Substitutions in a minibinder designed against a Pectobacteriaceae lipoprotein

Target lipoprotein sequence: MKISVIKKGIVGLLVALPLYGLAETKDPDLFVGYTTQDLTDALPAQLLNMIQRDKVVDAANHMVQTEYVDPTAGNKALVSLFMLPPDSDGNIPIASKPGDLDAVIASTEKEMLRQRIKPDQRAGKIDDATPFRCLQTILNNKVLHSLCSTLIKGRVLEVQAINTVDNIQDEAGLNKVIGQQNEFVIGMGKTLLALKK

Starting minibinder sequence: MSKIFKKLYKLVEKLYEKVKNNPKNTKLLSWIIFRKSFLAYRRLWLVAFLFEDDDDDDDDDELEEKVDEILEEFEEDVLEEIDEIIDEED

Co-folded model of the target and the binder:
């Protein structure tokens, strides 16, 4: 009996990015009307059949990252909220314009291509005013991998979704899994958009 | 803490040590390290999932090779961007 490091390697999320040097920056965490804690608290404990697990919060860097797991299907998602990089004056741009999403997707695609991953694009909407875009590929002939991004509350919401696919040659089955990933992205986006001060 | 993410953490600490003595751009350099480490973490999370299949007797060497590749690319990306910022001052 050989037990892989299924969930255990990912459980280490709690200590993955202890950036002690950043503790010296005690700047206010308020950004576009919300703190990192506000967004952290708005993240649902469960969305569809996906249950929230590990959570990393770095208020100094305006970032939260958390894992969701479907314990019955082996599907996982890594949900991240983060900001665009500061400009040369140290100002943090508000992620709000269509060009901002284009830039995020272009940057993500460039990184995937450097890793020899050739993604396809798909698009959707959280609501009529809030598009999302995904870079997707099939890995190891059995996993639908998608990196989906949208702009919420001045930040980038990124969902890295991984779902197993029983038969990648079955187009209807694959489309169902794509739909499941889209439903998670939409639900997450709607939850965060619904947050009000 | 998993062995894979521990390697990332140590490399991040090493990179912070290289920039902490640059008082002019400390915030920007720290942000670059943070953002790039976040992207590396995202890649490691995917790799850890792909090698989780306990029905595969995947060689620990193959997983370690992938992790080292990711960490090397992360370090290269950070150092390249740091060098651009520091050289621009002179």

All structures and changes in binding described here were predicted by a computational model, and none was measured.

1. The first mutant changed binder phenylalanine 5 to leucine and phenylalanine 49 to leucine, and was predicted to be harmless. Leu5, in helix 1, gave up the contact with the target's Gly9. Leu49, in helix 2, still lay against target Lys76 and Ile162 but no longer reached Val143, suggesting that a smaller hydrophobic side chain could serve there. The starting design remained the running best.

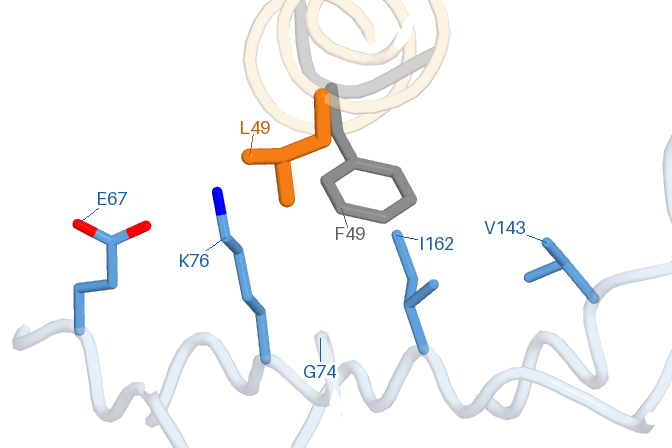
Phenylalanine 49 to leucine near target Lys76, Val143 and Ile162, with the old side chain in gray, the new one in orange and target residues in blue. Dashes in these pictures mark polar contacts in a single prediction; the text follows the consensus of the predictions, so the two can differ.

2. With methionine 1 to glutamine, leucine 46 to proline and glutamate 52 to aspartate, predicted affinity decreased. Leu46 had rested on the target's Leu139, His145 and Ile162, which proline only grazed, and proline also tends to disrupt a helix. The shorter Asp52 lost the salt bridge to target Lys76. Either change in helix 2 could have accounted for the decline, whereas position 1 made no lasting contact.

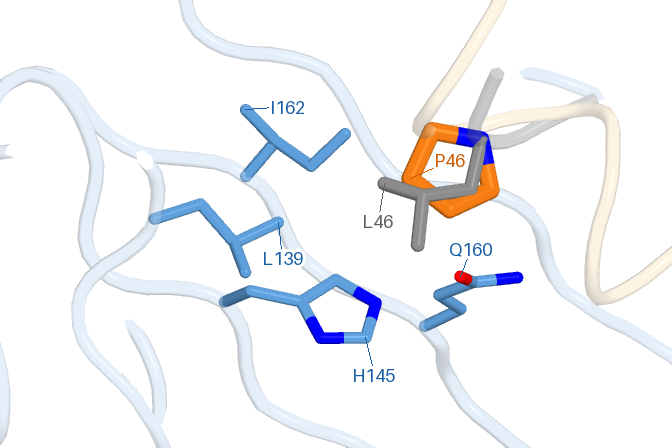
Leucine 46 to proline, with target Leu139, His145, Gln160 and Ile162.

3. A mutant combining arginine 35 to methionine, tyrosine 41 to serine and leucine 46 to phenylalanine, all in helix 2, ranked far worse. It could not be placed reliably on the target, so its contacts were unknown. Serine may have been too small to replace Tyr41 against target Leu13, Gln65 and Leu78, or phenylalanine too bulky for the Leu46 site. Arg35 had made no stable contact.

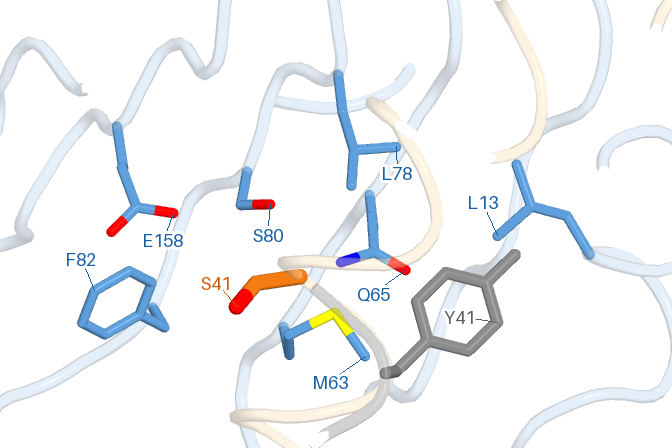
Tyrosine 41 to serine, laid onto the earlier design's pose, near target Leu13, Gln65 and Leu78.

4. Serine 37 to leucine and glutamate 73 to histidine left predicted affinity about the same. Unlike serine, Leu37 in helix 2 met the target's Leu13, Leu14 and Leu17, while His73 in helix 3 lost a faint contact with target Arg114 and Gln115. The added hydrophobic packing brought no evident benefit, and neither substitution was kept.

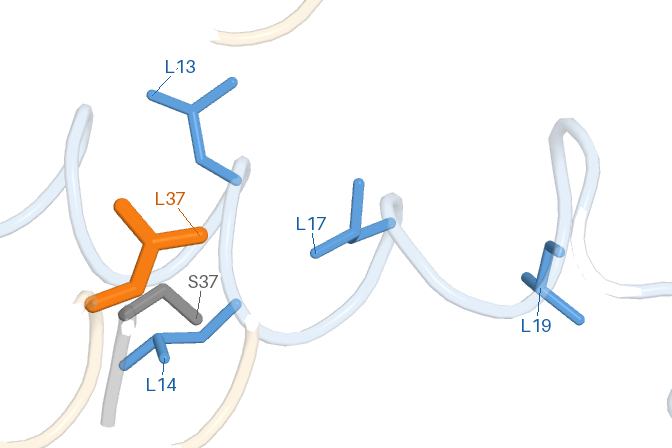
Serine 37 to leucine, with target Leu13, Leu14, Leu17 and Leu19.

5. Methionine 1 to leucine, tyrosine 9 to glutamate and lysine 27 to glutamine gave what was expected to be a weaker binder. None of the original residues had held a steady contact. Glu9 in helix 1 now brushed target Leu13 and Leu17, poor partners for a charge, and Gln27 brushed target Gly90. The binder shifted and its Arg42 lost a backbone hydrogen bond to target Gln160, so the cost may have been indirect.

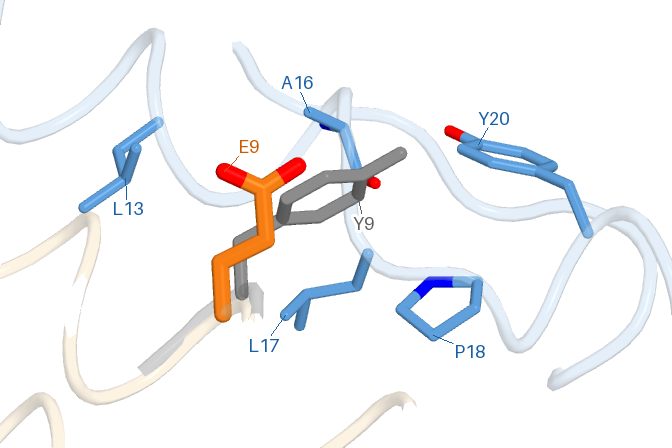
Tyrosine 9 to glutamate, near target Leu13 and Leu17.

6. The mutant with leucine 8 to lysine and phenylalanine 49 to tyrosine ranked level with the running best and was set aside. Tyr49 preserved the packing on target Lys76, Val143 and Ile162 and added a hydrogen bond to the backbone of Gly74. Lys8, in helix 1, only skimmed target Leu13. The new bond may have done little more than replace one to water.

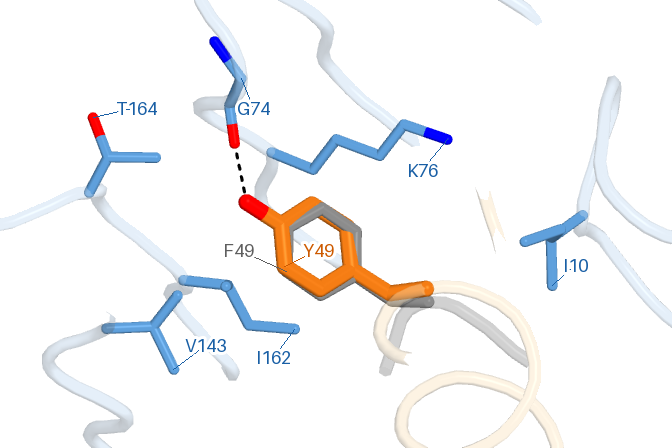
Phenylalanine 49 to tyrosine, with target Gly74, Lys76, Val143 and Ile162.

7. Predicted affinity increased with leucine 8 to tyrosine and tryptophan 31 to tyrosine, and this mutant became the running best. Position 8 had no stable target contact before or after, and Tyr31 in helix 2 lay on the target's Pro85 and Pro86 as tryptophan had. The binder moved and its Phe38 left target Gln65, but the contacts did not explain the gain.

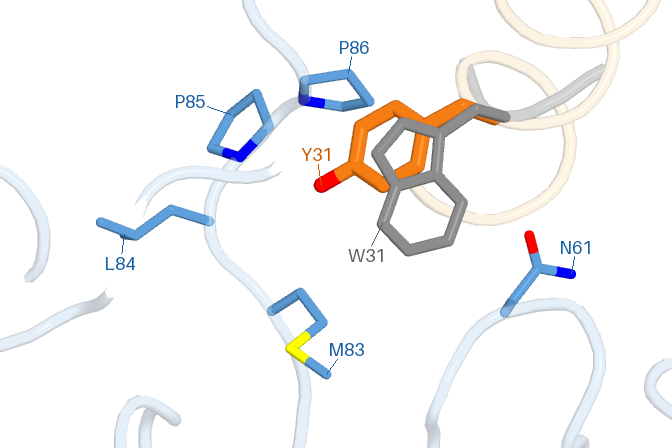
Tryptophan 31 to tyrosine, beside target Pro85 and Pro86.

8. Tyrosine 31 to tryptophan, phenylalanine 34 to leucine and tryptophan 45 to methionine were together predicted to be helpful. The restored Trp31 spread beyond the prolines to target Met63, Met83 and Leu84, and hydrogen-bonded to the Met83 backbone. Leu34 retained target Asn61 and Met63 and added Asp58. Met45 stayed on target Glu67, Lys76 and Leu78, but lost the hydrogen bond to Glu67 and the packing on Ala77, Gln160 and Ile162. Smaller side chains may have let helix 2 settle differently, although no substitution was tested alone. The new running best carried all three, along with Tyr8.

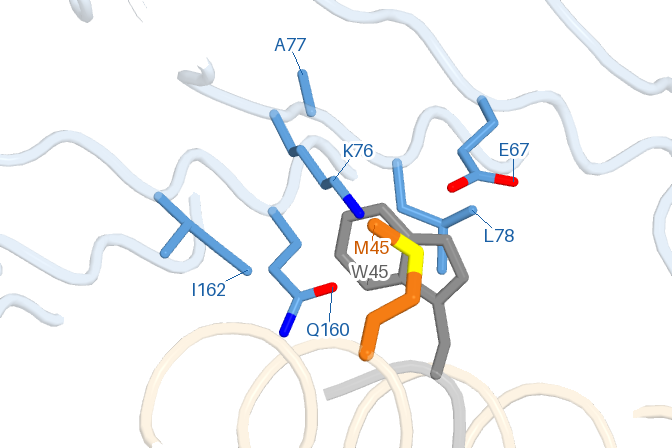
Tryptophan 45 to methionine, with target Glu67, Lys76, Ala77, Leu78, Gln160 and Ile162.

9. The next mutant, leucine 34 to phenylalanine, phenylalanine 38 to leucine and aspartate 87 to glutamate, was expected to be a much weaker binder. Phe38 had covered the target's Val56, Met63 and Gln65, whereas Leu38 lay on Phe82 and made a backbone hydrogen bond with Gln160. Phe34 kept target Met63 and exchanged Asp58 and Asn61 for Phe82. Position 87, in helix 3, stayed out of contact. Since earlier designs had accommodated Phe34, losing the ring at 38 was the likelier cause.

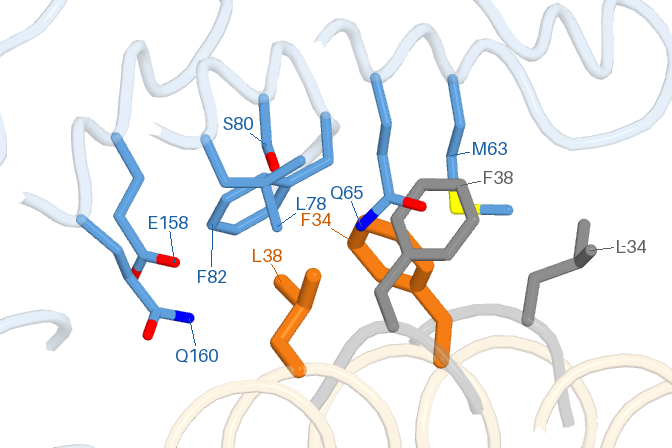
Phenylalanine 38 to leucine and leucine 34 to phenylalanine, near target Met63, Gln65, Phe82 and Gln160.

10. Tyrosine 16 to threonine, methionine 45 to lysine and aspartate 77 to phenylalanine were predicted to be harmful in combination. Lys45 formed a salt bridge with target Glu67 but abandoned the packing on Lys76 and Leu78, plausibly a poor exchange on a partly hydrophobic patch. Thr16 in helix 1 lost target Leu17 and Pro18. In helix 3, Phe77 leaned on target Arg114 but could not replace aspartate's salt bridge.

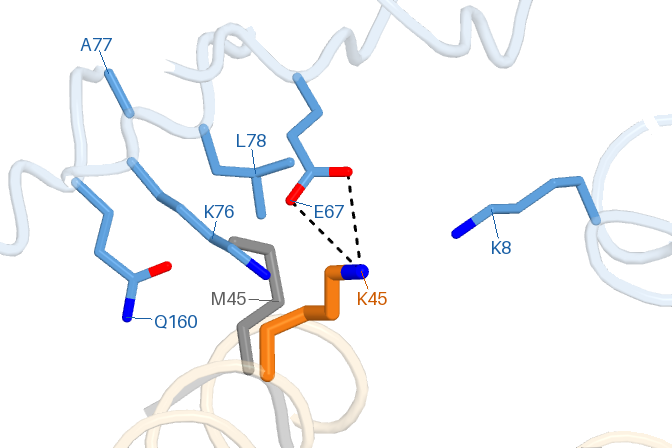
Methionine 45 to lysine, with target Glu67, Lys76 and Leu78.

11. A mutant carrying phenylalanine 5 to methionine, glutamate 13 to lysine and phenylalanine 49 to tryptophan ranked worse. Trp49 kept the old contacts, extended to target Gly74 and Thr164, and hydrogen-bonded to the Gly74 backbone. In helix 1, Met5 scarcely reached target Ile10, Lys13 made no steady contact, and Tyr9 slipped off target Ile10 and Val11. The cause was unclear, but broader contact at 49 did not ensure improvement.

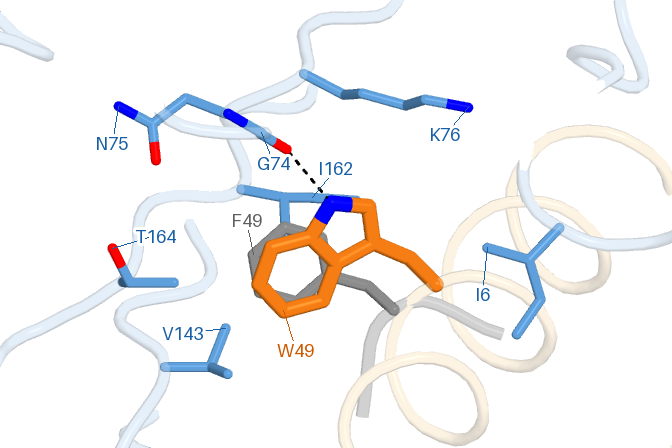
Phenylalanine 49 to tryptophan, with target Gly74, Lys76, Val143, Ile162 and Thr164.

12. Arginine 42 to lysine, leucine 44 to isoleucine and methionine 45 to phenylalanine yielded a binder expected to be stronger. Lys42 preserved arginine's packing, its salt bridge to target Glu158 and its backbone hydrogen bond to Gln160, and added hydrogen bonds to Gln65 and Ser80. Phe45 retained methionine's contacts and recovered target Ala77 and Ile162, as a flat ring lying across strands might. Position 44 remained out of contact. As helix 2 shifted, Arg35 hydrogen-bonded to target Thr108 and Lys36 paired with target Glu111. Any of these gains could have contributed, and all three substitutions entered the running best.

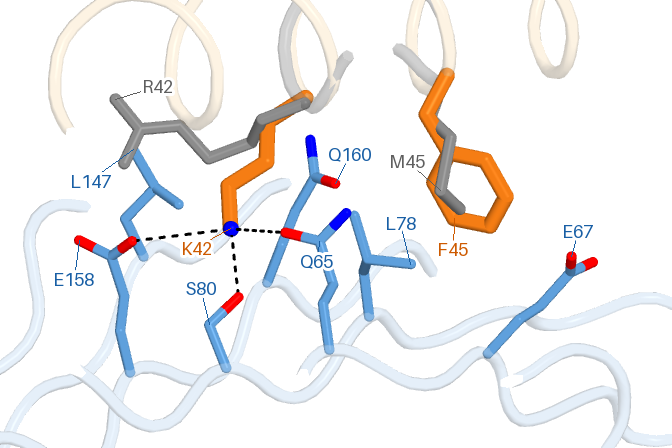
Arginine 42 to lysine and methionine 45 to phenylalanine, near target Gln65, Glu67, Leu78, Ser80 and Glu158.

13. Predicted affinity decreased with tryptophan 31 to tyrosine and alanine 48 to glutamate. Tyr31 reproduced the packing on target Leu84, Pro85 and Pro86 and the hydrogen bond to the Met83 backbone, and position 48 had no steady contact in either form. However, the binder shifted, and its Arg35 and Lys36 lost their bonds to target Thr108, Glu158 and Glu111. Because Tyr31 had also appeared in an improved mutant, this movement was a more plausible explanation than an unsuitable ring.

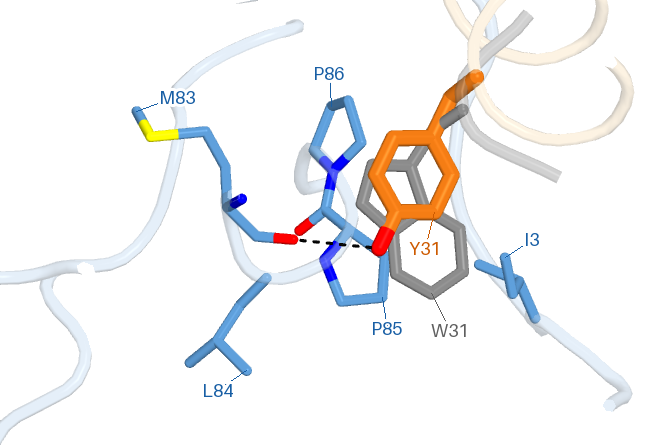
Tryptophan 31 to tyrosine, with target Met83, Leu84, Pro85 and Pro86.

14. Changing leucine 39 to phenylalanine and leucine 46 to valine was predicted to be harmful. Phe39 added target Thr108 to the existing contact with Glu111. The shorter Val46 reached only target Ile162, leaving Leu139 and His145, and the binder's Lys42 lost its hydrogen bonds to target Gln65 and Ser80. Valine probably underfilled the site, and it is also less suited to a helix than leucine.

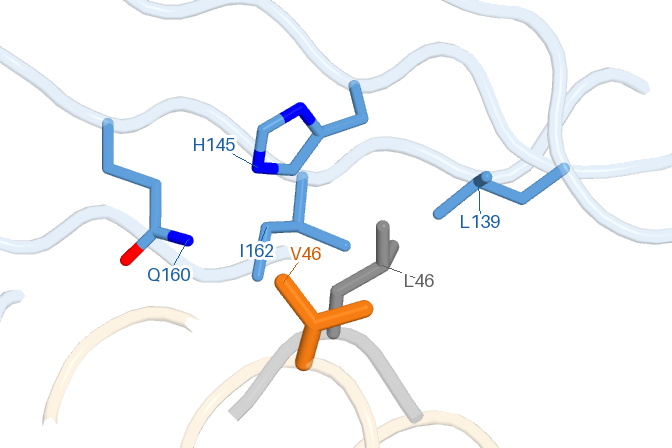
Leucine 46 to valine, with target Leu139, His145, Gln160 and Ile162.

15. Lysine 36 to arginine and aspartate 53 to threonine were predicted to be harmless, and the running best stood. Like lysine, Arg36 formed a salt bridge with target Glu111 while lying near the like-charged Arg114. Thr53, further along helix 2, replaced the salt bridge to target Lys142 with a backbone hydrogen bond, suggesting that this charge pair was dispensable.

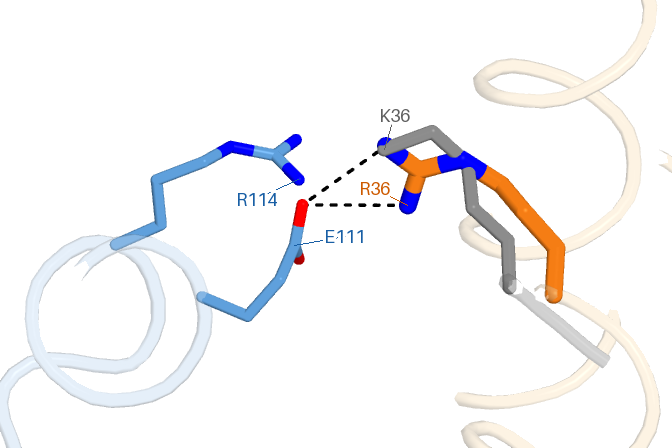
Lysine 36 to arginine, with target Glu111 and Arg114.

The best design overall was mutant 12, which ranked far better than the start and had a confidently predicted interface. It differed from the start by Tyr8, Leu34, Lys42, Ile44 and Phe45.

Final minibinder sequence: MSKIFKKYYKLVEKLYEKVKNNPKNTKLLSWIILRKSFLAYKRIFLVAFLFEDDDDDDDDDELEEKVDEILEEFEEDVLEEIDEIIDEED

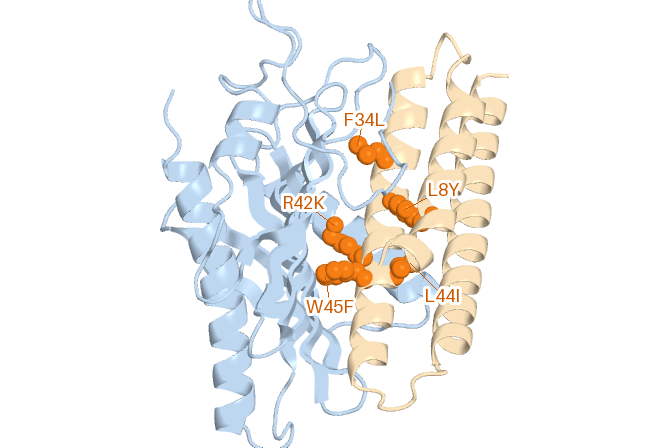
The final complex, with the target in pale blue, the binder in pale orange and side chains that differ from the start as orange spheres.

The predictions favored a binder that laid helix 2 across the target's strands, although every preference was inferred from combined substitutions. At the center, they favored phenylalanine at 38 over target Met63, Gln65, Ser80 and Phe82, and a positive residue at 42 against target Glu158, with lysine also reaching Gln65 and Ser80. Position 45 suited a hydrophobic side chain over target Lys76 and Leu78, phenylalanine in the best design. Position 46 suited leucine against target Leu139, His145 and Ile162, and every mutant that replaced it ranked worse.

Around this center, the favored design had an aromatic ring at 31 on the target's Pro85 and Pro86, leucine at 34 on target Met63 and tyrosine at 41 on target Leu78. Binder Arg35 and Lys36 paired with target Glu158 and Glu111, and binder Glu52 and Asp77 with target Lys76 and Arg114. Position 49 accepted leucine, phenylalanine or tyrosine, and positions 36 and 53 also allowed some latitude. The predictions argued against smaller side chains at 38 and 41, lysine at 45, and proline, valine or phenylalanine at 46, and they gave no reward to mutants with extra contacts at 37 or 49.